# Mutating a nanobody against a RelE family toxin

The target was a type II toxin-antitoxin system RelE family toxin from Methanoregula, or possibly one domain of it: MTYTIVANPEVEATFGKMAKKDVARFGQIIKKLQELGENPAIGKPLHRPMQGLRRVHIGHFILTYKFEKKKGLITLVDYAHHDEAYS

The starting binder was a nanobody: QVQLVESGGGSVQAGGSLRLSCAASGSTFRVLEMGWYRQAPGKQRELVAAIYSNGDIEYADFVKGRFTISRDNAKNTVYLQMNSLKPEDTAVYYCKAFALIDGTIRRYKAYWGQGTQVTVSS

The predicted pose of the binder on its target:
């Protein structure tokens, strides 16, 4: 089952800018999105107030997402540098 | 939605060549990556080659310079030139496209072709 991936507006805007201005990093993001689309369970599940969210690393950045198996849907919630992701 | 139409598969003798083509069509989409995977009987599907919208190209180790992936951006079409074919290249070859779909909400999704058989006789 291949999941459909949607992104919140801030993540969408960031990806749009990277596609033009940071081609190498956007390439890394696309590779990771394809991995998630095939198996969204590869990310580390989060605990406590963020149950249901998962994180994967893309270089020095953290992609936070959730997925709904019954809907075949992945929602990208946040994309931030490792230091900012823990703020 | 995106539809993938594959062509160019068939049978050849070892050492021969084949050229696979895959065209992506649909409304309001942008291809972020296209590529080829293969699956032989009793084996897992494996990457053969991929080309990204930024021009980056990825090949599996077993390709060893024998295959070349290319694309025609105007036609959203990817090609796989397969040279020096070996019996172990016998498999069903699948086209894959990872696309961004414009609509009410922008979506990222992988689309797969139905597969085309490649058979290499010794």
């Amino acid at each position: 089952m291949t999941y459909t991936i949607v992104a919140n507006p801030e993540v969408e805007a960031t990806f749009g800018k990277m596609a033009k201005k940071d081609v190498a990093r956007f390439g890394q993001i696309i590779k990771k999105l394809q991995e998630l689309g095939e198996n969204p369970a590869i990310g580390k599940p989060l605990h406590r107030p963020m149950q249901g969210l998962r994180r994967v690393h893309i270089g020095h950045f953290i992609l936070t997402y959730k997925f709904e198996k019954k809907k075949g849907l992945i929602t990208l919630v946040d994309y931030a540098h490792h230091d900012e992701a823990y703020s | 939605q995106v539809q993938l139409v594959e062509s160019g598969g068939g049978s050849v003798q070892a050492g021969g060549s084949l050229r696979l083509s895959c065209a992506a069509s649909g409304s309001t989409f942008r291809v972020l990556e296209m590529g080829w995977y293969r699956q032989a009987p009793g084996k897992q599907r494996e990457l053969v080659a991929a080309i990204y919208s930024n021009g980056d190209i990825e090949y599996a180790d077993f390709v060893k310079g024998r295959f070349t992936i290319s694309r025609d951006n105007a036609k959203n079409t990817v090609y796989l030139q397969m040279n020096s074919l070996k019996p172990e290249d016998t498999a069903v070859y699948y086209c894959k496209a990872f696309a961004l779909i414009d609509g009410t909400i922008r979506r990222y999704k992988a689309y797969w072709g139905q597969g085309t058989q490649v058979t290499v006789s010794s």

The site combined a helical surface, spanning target Glu12 to Glu38, with the strand from target Thr4 to Ala7 and the loop before it. Initially, the binder's CDR1 and CDR2 loops met the helical surface, while CDR3 touched both helices and strand. Numbering is sequential along each chain, without an antibody scheme.

All structures and binding outcomes here were computed, and none was tested experimentally.

## Valine in place of Tyr108

Valine in place of Tyr108, in CDR3, was expected to reduce affinity sharply. The tyrosine had rested against target Ile5 and Leu33, with a backbone hydrogen bond to that same isoleucine. The mutant could not be placed reliably on the target, suggesting that the ring helped anchor the loop.

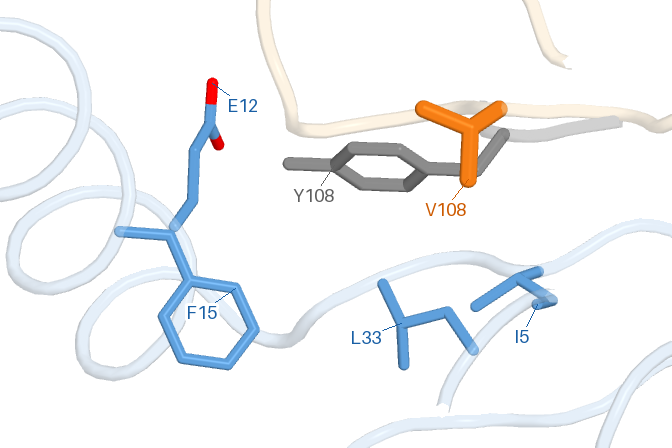
Valine (orange) in place of binder Tyr108 (gray), with target Ile5, Glu12, Phe15 and Leu33 in blue. Throughout, dashed lines are the polar contacts of just the one model drawn; only those that persist from model to model count as bonds in the text.

## Phenylalanine in place of Ile105

With phenylalanine in place of Ile105, also in CDR3, computed binding went up. Isoleucine had touched target Val6 on the strand, whereas the ring settled against target Phe15, Gly16, Ala19 and Phe26. Small glycine and alanine residues beside aromatic ones plausibly offered a hollow for a flat, nonpolar group.

Binder Arg106 traded its salt bridge with target Glu12 for a backbone hydrogen bond to target Ala7. Binder Phe98 reached target Ile5, while contacts with target Thr4 were lost. This mutant became the running best.

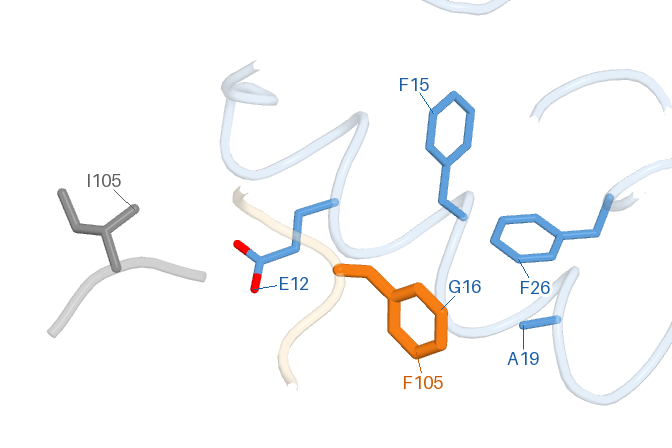
Phenylalanine in place of binder Ile105, with target Glu12, Phe15, Gly16, Ala19 and Phe26, and the old binder overlaid on the new pose.

## Valine in place of Tyr108, alongside Phe105

On the new running best, valine in place of Tyr108 ranked far lower. The backbone hydrogen bond to target Ile5 survived, but the side-chain packing against target Ile5 and Leu33 disappeared, as did binder Lys96's hydrogen bond to target Gln34. Valine generally suits strands, yet backbone pairing apparently could not make up for the missing ring.

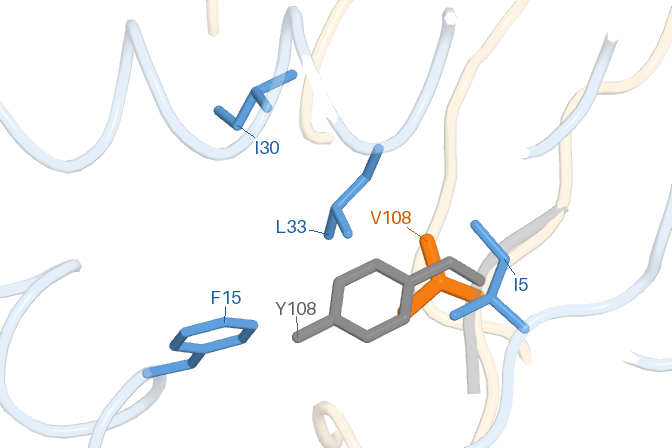
Valine in place of binder Tyr108, with target Ile5, Phe15, Ile30 and Leu33.

## Glutamate in place of Phe105

Glutamate in place of Phe105 was predicted to destabilize the complex. It left the patch around target Phe15 for target Val6, and the backbone bond to target Ala7 was lost. A carboxylate is costly to bury, which probably made it a poor match for that nonpolar patch.

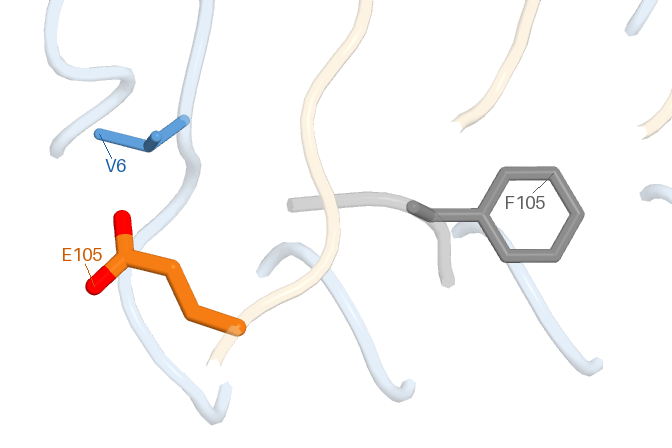
Glutamate in place of binder Phe105, with target Val6 and the old binder overlaid on the new pose.

## Lysine in place of Leu32

Computed binding went down steeply with lysine in place of Leu32, in CDR1. Both side chains lay against target Ile30, so the contacts alone did not explain the drop. One possibility is the cost of bringing a charge next to a hydrophobic surface.

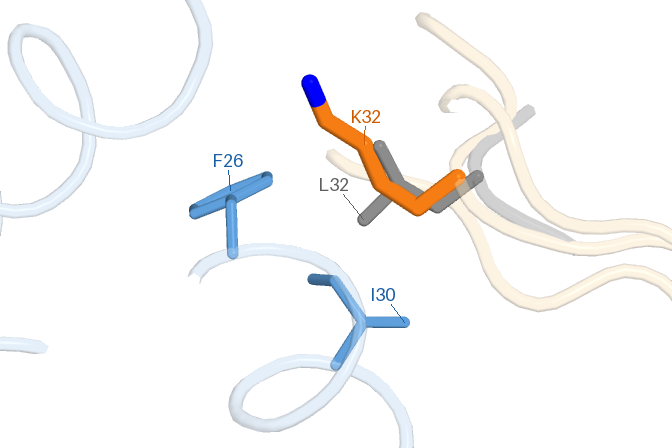
Lysine in place of binder Leu32, with target Phe26 and Ile30.

## Lysine in place of Thr104

The mutant with lysine in place of Thr104, in CDR3, ranked lower. Threonine had only grazed target Glu12, and lysine found no lasting partner. Next door, however, binder Phe105 lost touch with target Phe15 and Gly16, hinting that threonine helped position the ring.

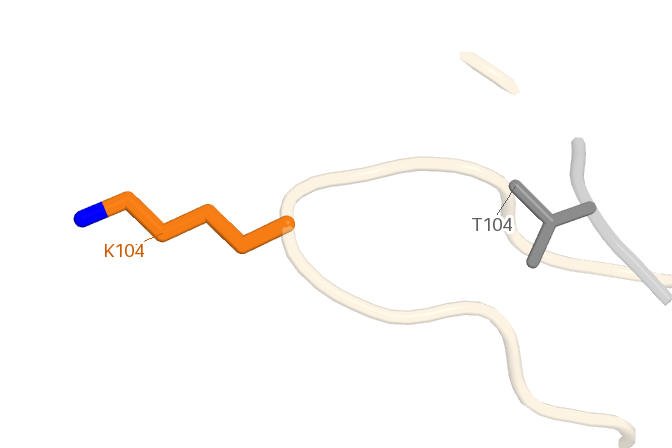
Lysine in place of binder Thr104, with the old binder overlaid on the new pose.

## Leucine in place of Arg107

Leucine in place of Arg107, in CDR3, left computed binding about level. It kept the arginine's contact with target Val6 and added target Thr4, while binder Thr104 gained a hydrogen bond to target Glu12. The positive charge seemed dispensable, but the mutation was not carried forward.

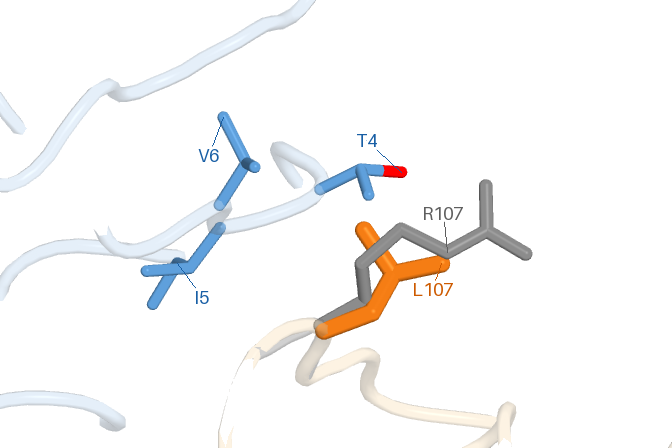
Leucine in place of binder Arg107, with target Thr4, Ile5 and Val6.

## Lysine in place of Phe105

Putting lysine in place of Phe105 was expected to reduce affinity. The ring's helical contacts vanished, lysine made no consistent contact of its own, and the backbone bond to target Ala7 went too. Neither charge appeared able to stand in for the aromatic group.

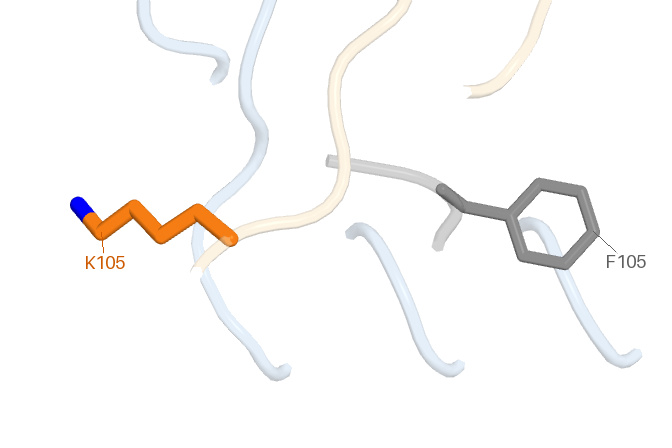
Lysine in place of binder Phe105, with the old binder overlaid on the new pose.

## Proline in place of Phe98

Proline in place of Phe98, in CDR3, was predicted to destabilize the complex severely. Phenylalanine had bridged target Ile5 on the strand and target Ile30, Leu33 and Gln34 on the helical surface. No dependable binding pose emerged for the mutant. Proline removes the aromatic group and constrains the backbone, and either could have contributed.

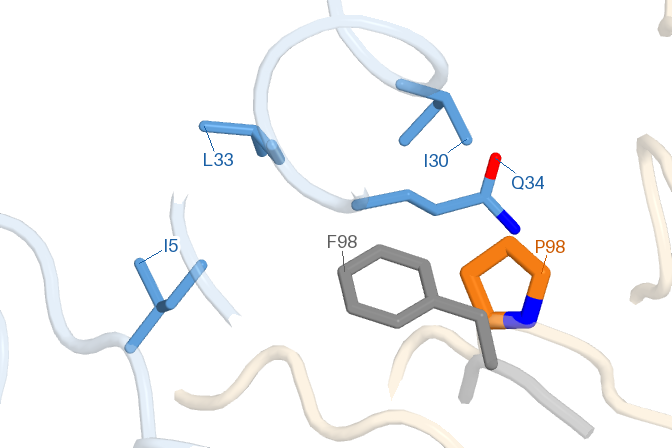
Proline in place of binder Phe98, with target Ile5, Ile30, Leu33 and Gln34.

## Glutamine in place of Phe98

With glutamine in place of Phe98, the design ranked far lower. Its position on the target was again uncertain. Since glutamine lacks proline's backbone restrictions, the likelier shared cause was the loss of hydrophobic packing around target Ile30 and Leu33.

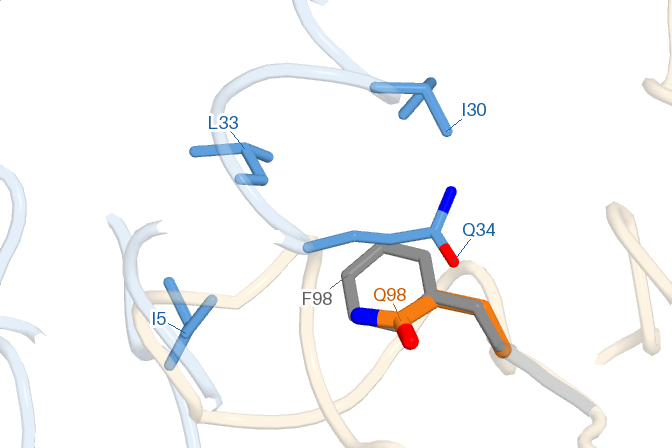
Glutamine in place of binder Phe98, overlaid on the earlier design's pose, with target Ile5, Ile30, Leu33 and Gln34.

## Threonine in place of Phe105

Threonine in place of Phe105 sent computed binding down. Like the original isoleucine, it touched target Val6 instead of the helical patch, and the backbone bond to target Ala7 was absent. These branched side chains probably lacked the ring's reach and flat surface.

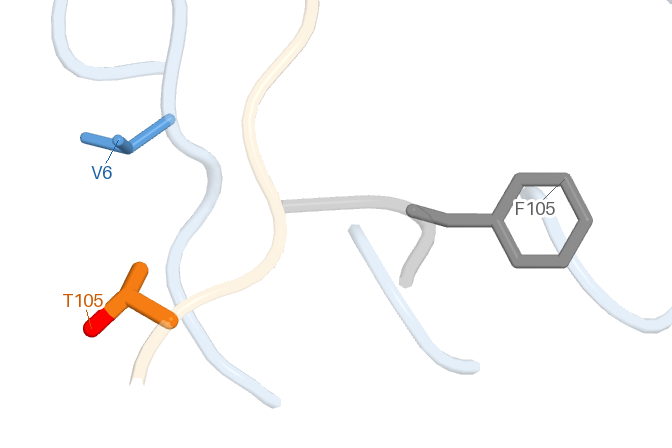
Threonine in place of binder Phe105, with target Val6 and the old binder overlaid on the new pose.

## Tyrosine in place of Phe98

Tyrosine in place of Phe98 was expected to reduce affinity. The ring still met target Ile30, Leu33 and Gln34 but lost target Ile5. Keeping an aromatic group cost less than proline or glutamine had, though even one added hydroxyl seemed unwelcome in this largely nonpolar spot.

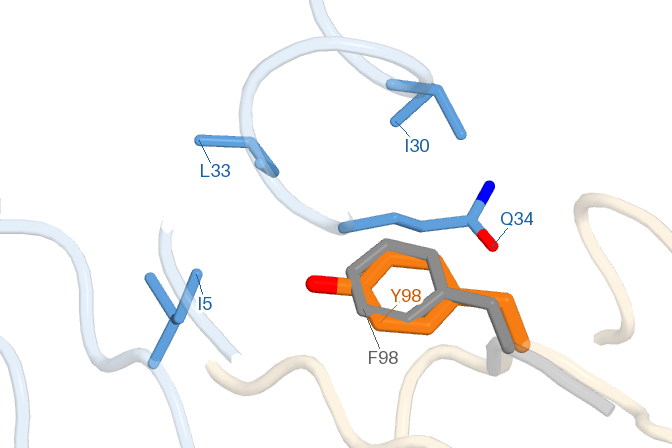
Tyrosine in place of binder Phe98, with target Ile5, Ile30, Leu33 and Gln34.

## Tryptophan in place of Tyr108

Tryptophan in place of Tyr108 ranked about even with the running best. It preserved the tyrosine's backbone bond and packing, and extended to target Phe15 and Phe26. The position evidently tolerated a larger aromatic group without profiting from the extra contact, so tyrosine stayed.

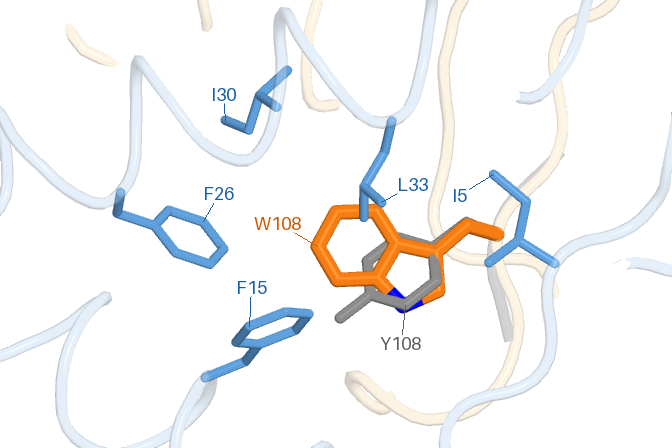
Tryptophan in place of binder Tyr108, with target Ile5, Phe15, Phe26, Ile30 and Leu33.

## Methionine in place of Glu33

Methionine in place of Glu33, in CDR1, was expected to enhance affinity. Glutamate had pressed against target Gln34, while methionine only brushed target Ile30 and Gln34. The new contacts lay elsewhere: binder Lys96 formed a salt bridge with target Glu38, and binder framework residue Trp112 met that glutamate and hydrogen-bonded to target Thr2.

Removing a negative charge may have let the binder settle closer to target Glu38. This mutant, which retained Phe105, became the running best.

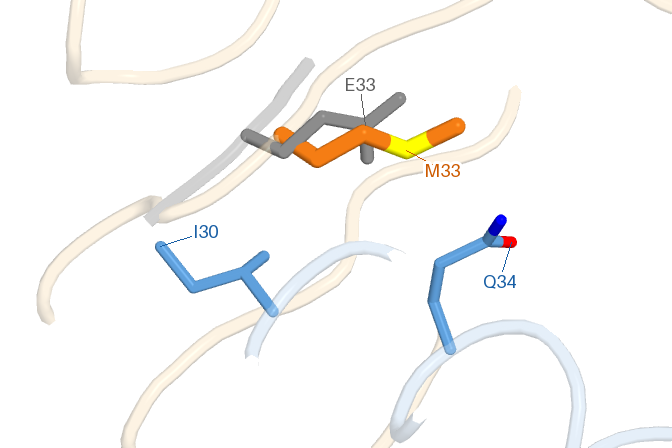
Methionine in place of binder Glu33, with target Ile30 and Gln34.

## Histidine in place of Tyr52

Computed binding went down with histidine in place of Tyr52, in CDR2. Tyrosine had covered target Ile30 and Lys31, but histidine merely skimmed the latter, perhaps because its ring is smaller and more polar. The salt bridge to target Glu38 and the hydrogen bond to target Thr2 also disappeared.

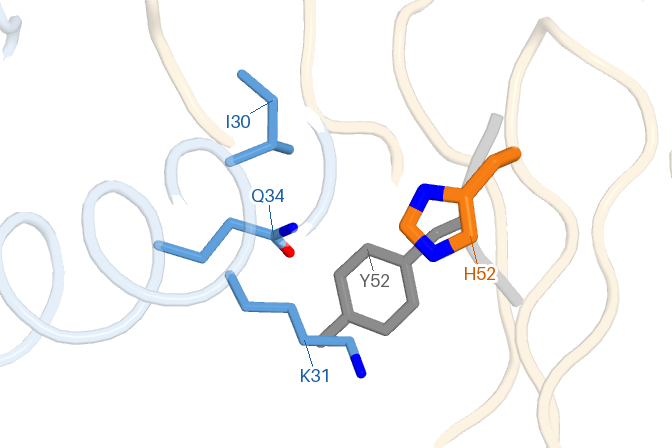
Histidine in place of binder Tyr52, with target Ile30, Lys31 and Gln34.

## Asparagine in place of Thr104

Asparagine in place of Thr104 was predicted to destabilize the complex. Threonine's faint contact with target Glu12 was gone, and binder Phe105 pulled away from target Phe15, Gly16 and Ala19. A neutral replacement thus echoed lysine, pointing to loop shape more than charge.

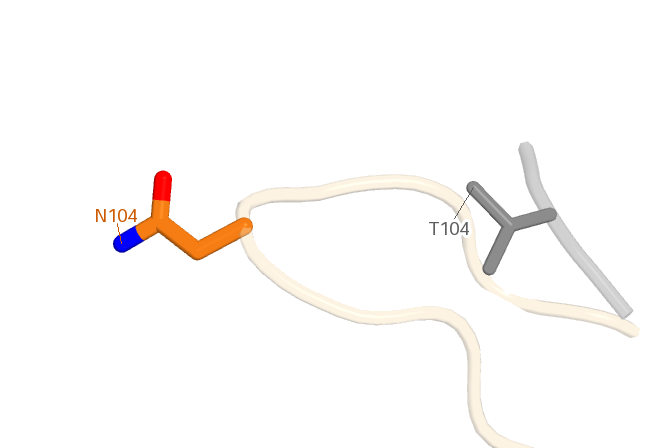
Asparagine in place of binder Thr104, with the old binder overlaid on the new pose.

## Glutamate in place of Lys96

Glutamate in place of Lys96, at the base of CDR3, ranked lower. Lysine had hydrogen-bonded to both the backbone and side chain of target Gln34 and paired with target Glu38. Glutamate kept the side-chain hydrogen bond but set two negative charges close together, presumably turning attraction into repulsion.

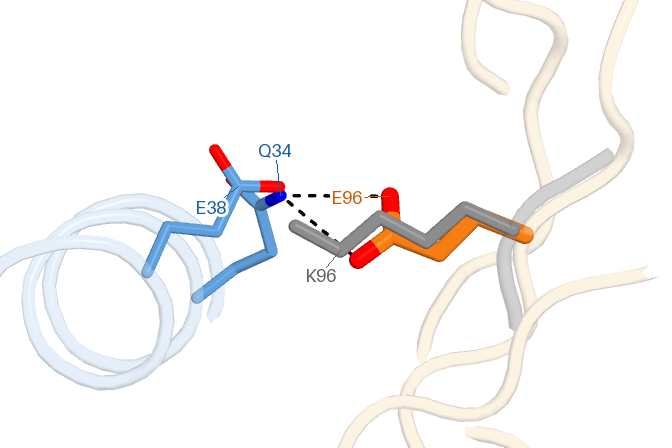
Glutamate in place of binder Lys96, with target Gln34 and Glu38.

## Serine in place of Asn54

Predicted affinity hardly moved with serine in place of Asn54, in CDR2. Asparagine had lightly touched target Val23 and Gly27, and serine grazed only the valine, as might be expected at the interface's edge. Binder Trp112 lost its bond to target Thr2 at no evident cost. The mutation was not kept.

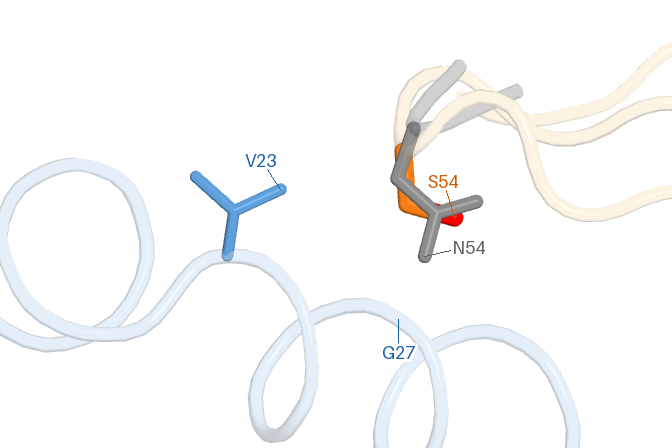
Serine in place of binder Asn54, with target Val23 and Gly27.

## Tyrosine in place of Lys96

Tyrosine in place of Lys96 was expected to reduce affinity greatly. It hydrogen-bonded to target Gln34 and Glu38 but, like glutamate, lacked lysine's salt bridge and its bond to the target backbone. Those losses probably mattered, although the contacts did not explain why tyrosine fared worse than a charge reversal.

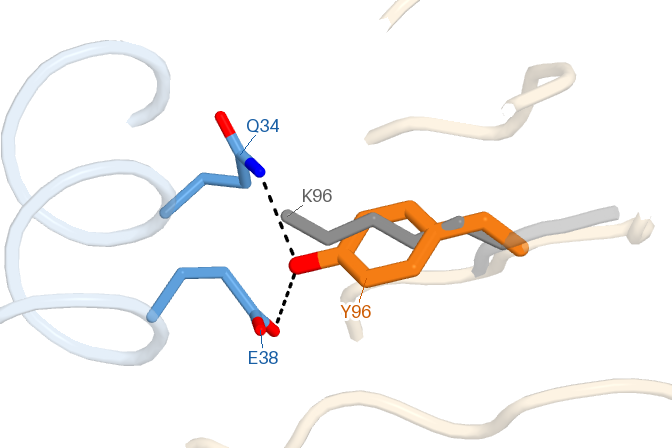
Tyrosine in place of binder Lys96, with target Gln34 and Glu38.

## The final design

The overall best carried phenylalanine in place of Ile105 and methionine in place of Glu33. It ranked far higher than the start, with a confidently predicted interface.

Final sequence: QVQLVESGGGSVQAGGSLRLSCAASGSTFRVLMMGWYRQAPGKQRELVAAIYSNGDIEYADFVKGRFTISRDNAKNTVYLQMNSLKPEDTAVYYCKAFALIDGTFRRYKAYWGQGTQVTVSS

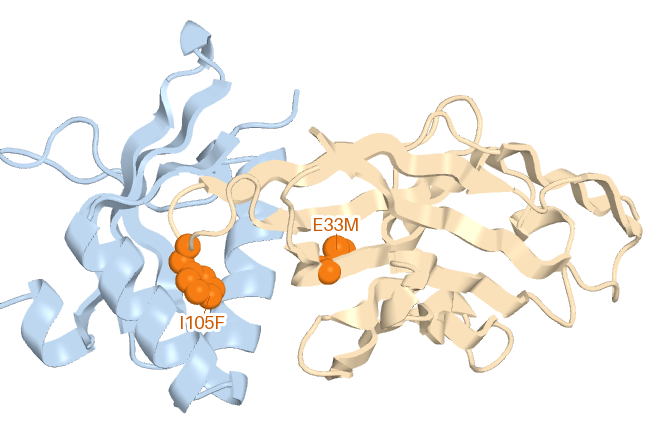
The final complex, with the target pale blue, the binder pale orange, and binder Met33 and Phe105 as orange spheres.

## What this target wants from a binder

The predictions favored aromatic anchors in CDR3: Phe98 between the target's strand and helical surface, Phe105 against target Phe15, Gly16, Ala19 and Phe26, and tyrosine or tryptophan at 108 over target Ile5 and Leu33. Backbone hydrogen bonds to target Ile5 and Ala7 accompanied this packing, and binder Thr104 appeared to support the loop's shape.

Around target Ile30, they favored leucine at binder position 32, tyrosine at 52 and methionine over glutamate at 33. Binder position 96 did best with a positive lysine facing target Gln34 and Glu38. The final model also paired binder Asp56 with target Lys31 and binder Tyr37 with target Gln34, though neither pair was probed. Binder positions 54 and 107 each tolerated the one replacement tried.

The predictions argued against charges at binder positions 32 and 105, smaller or more polar replacements for the aromatic residues, and the mutations tried at Lys96 and Thr104. They also gave no reason to chase a salt bridge between binder Arg106 and target Glu12, which repeatedly appeared in lower-ranked mutants. Keeping the rings seated on the target's nonpolar patches seemed to count for more.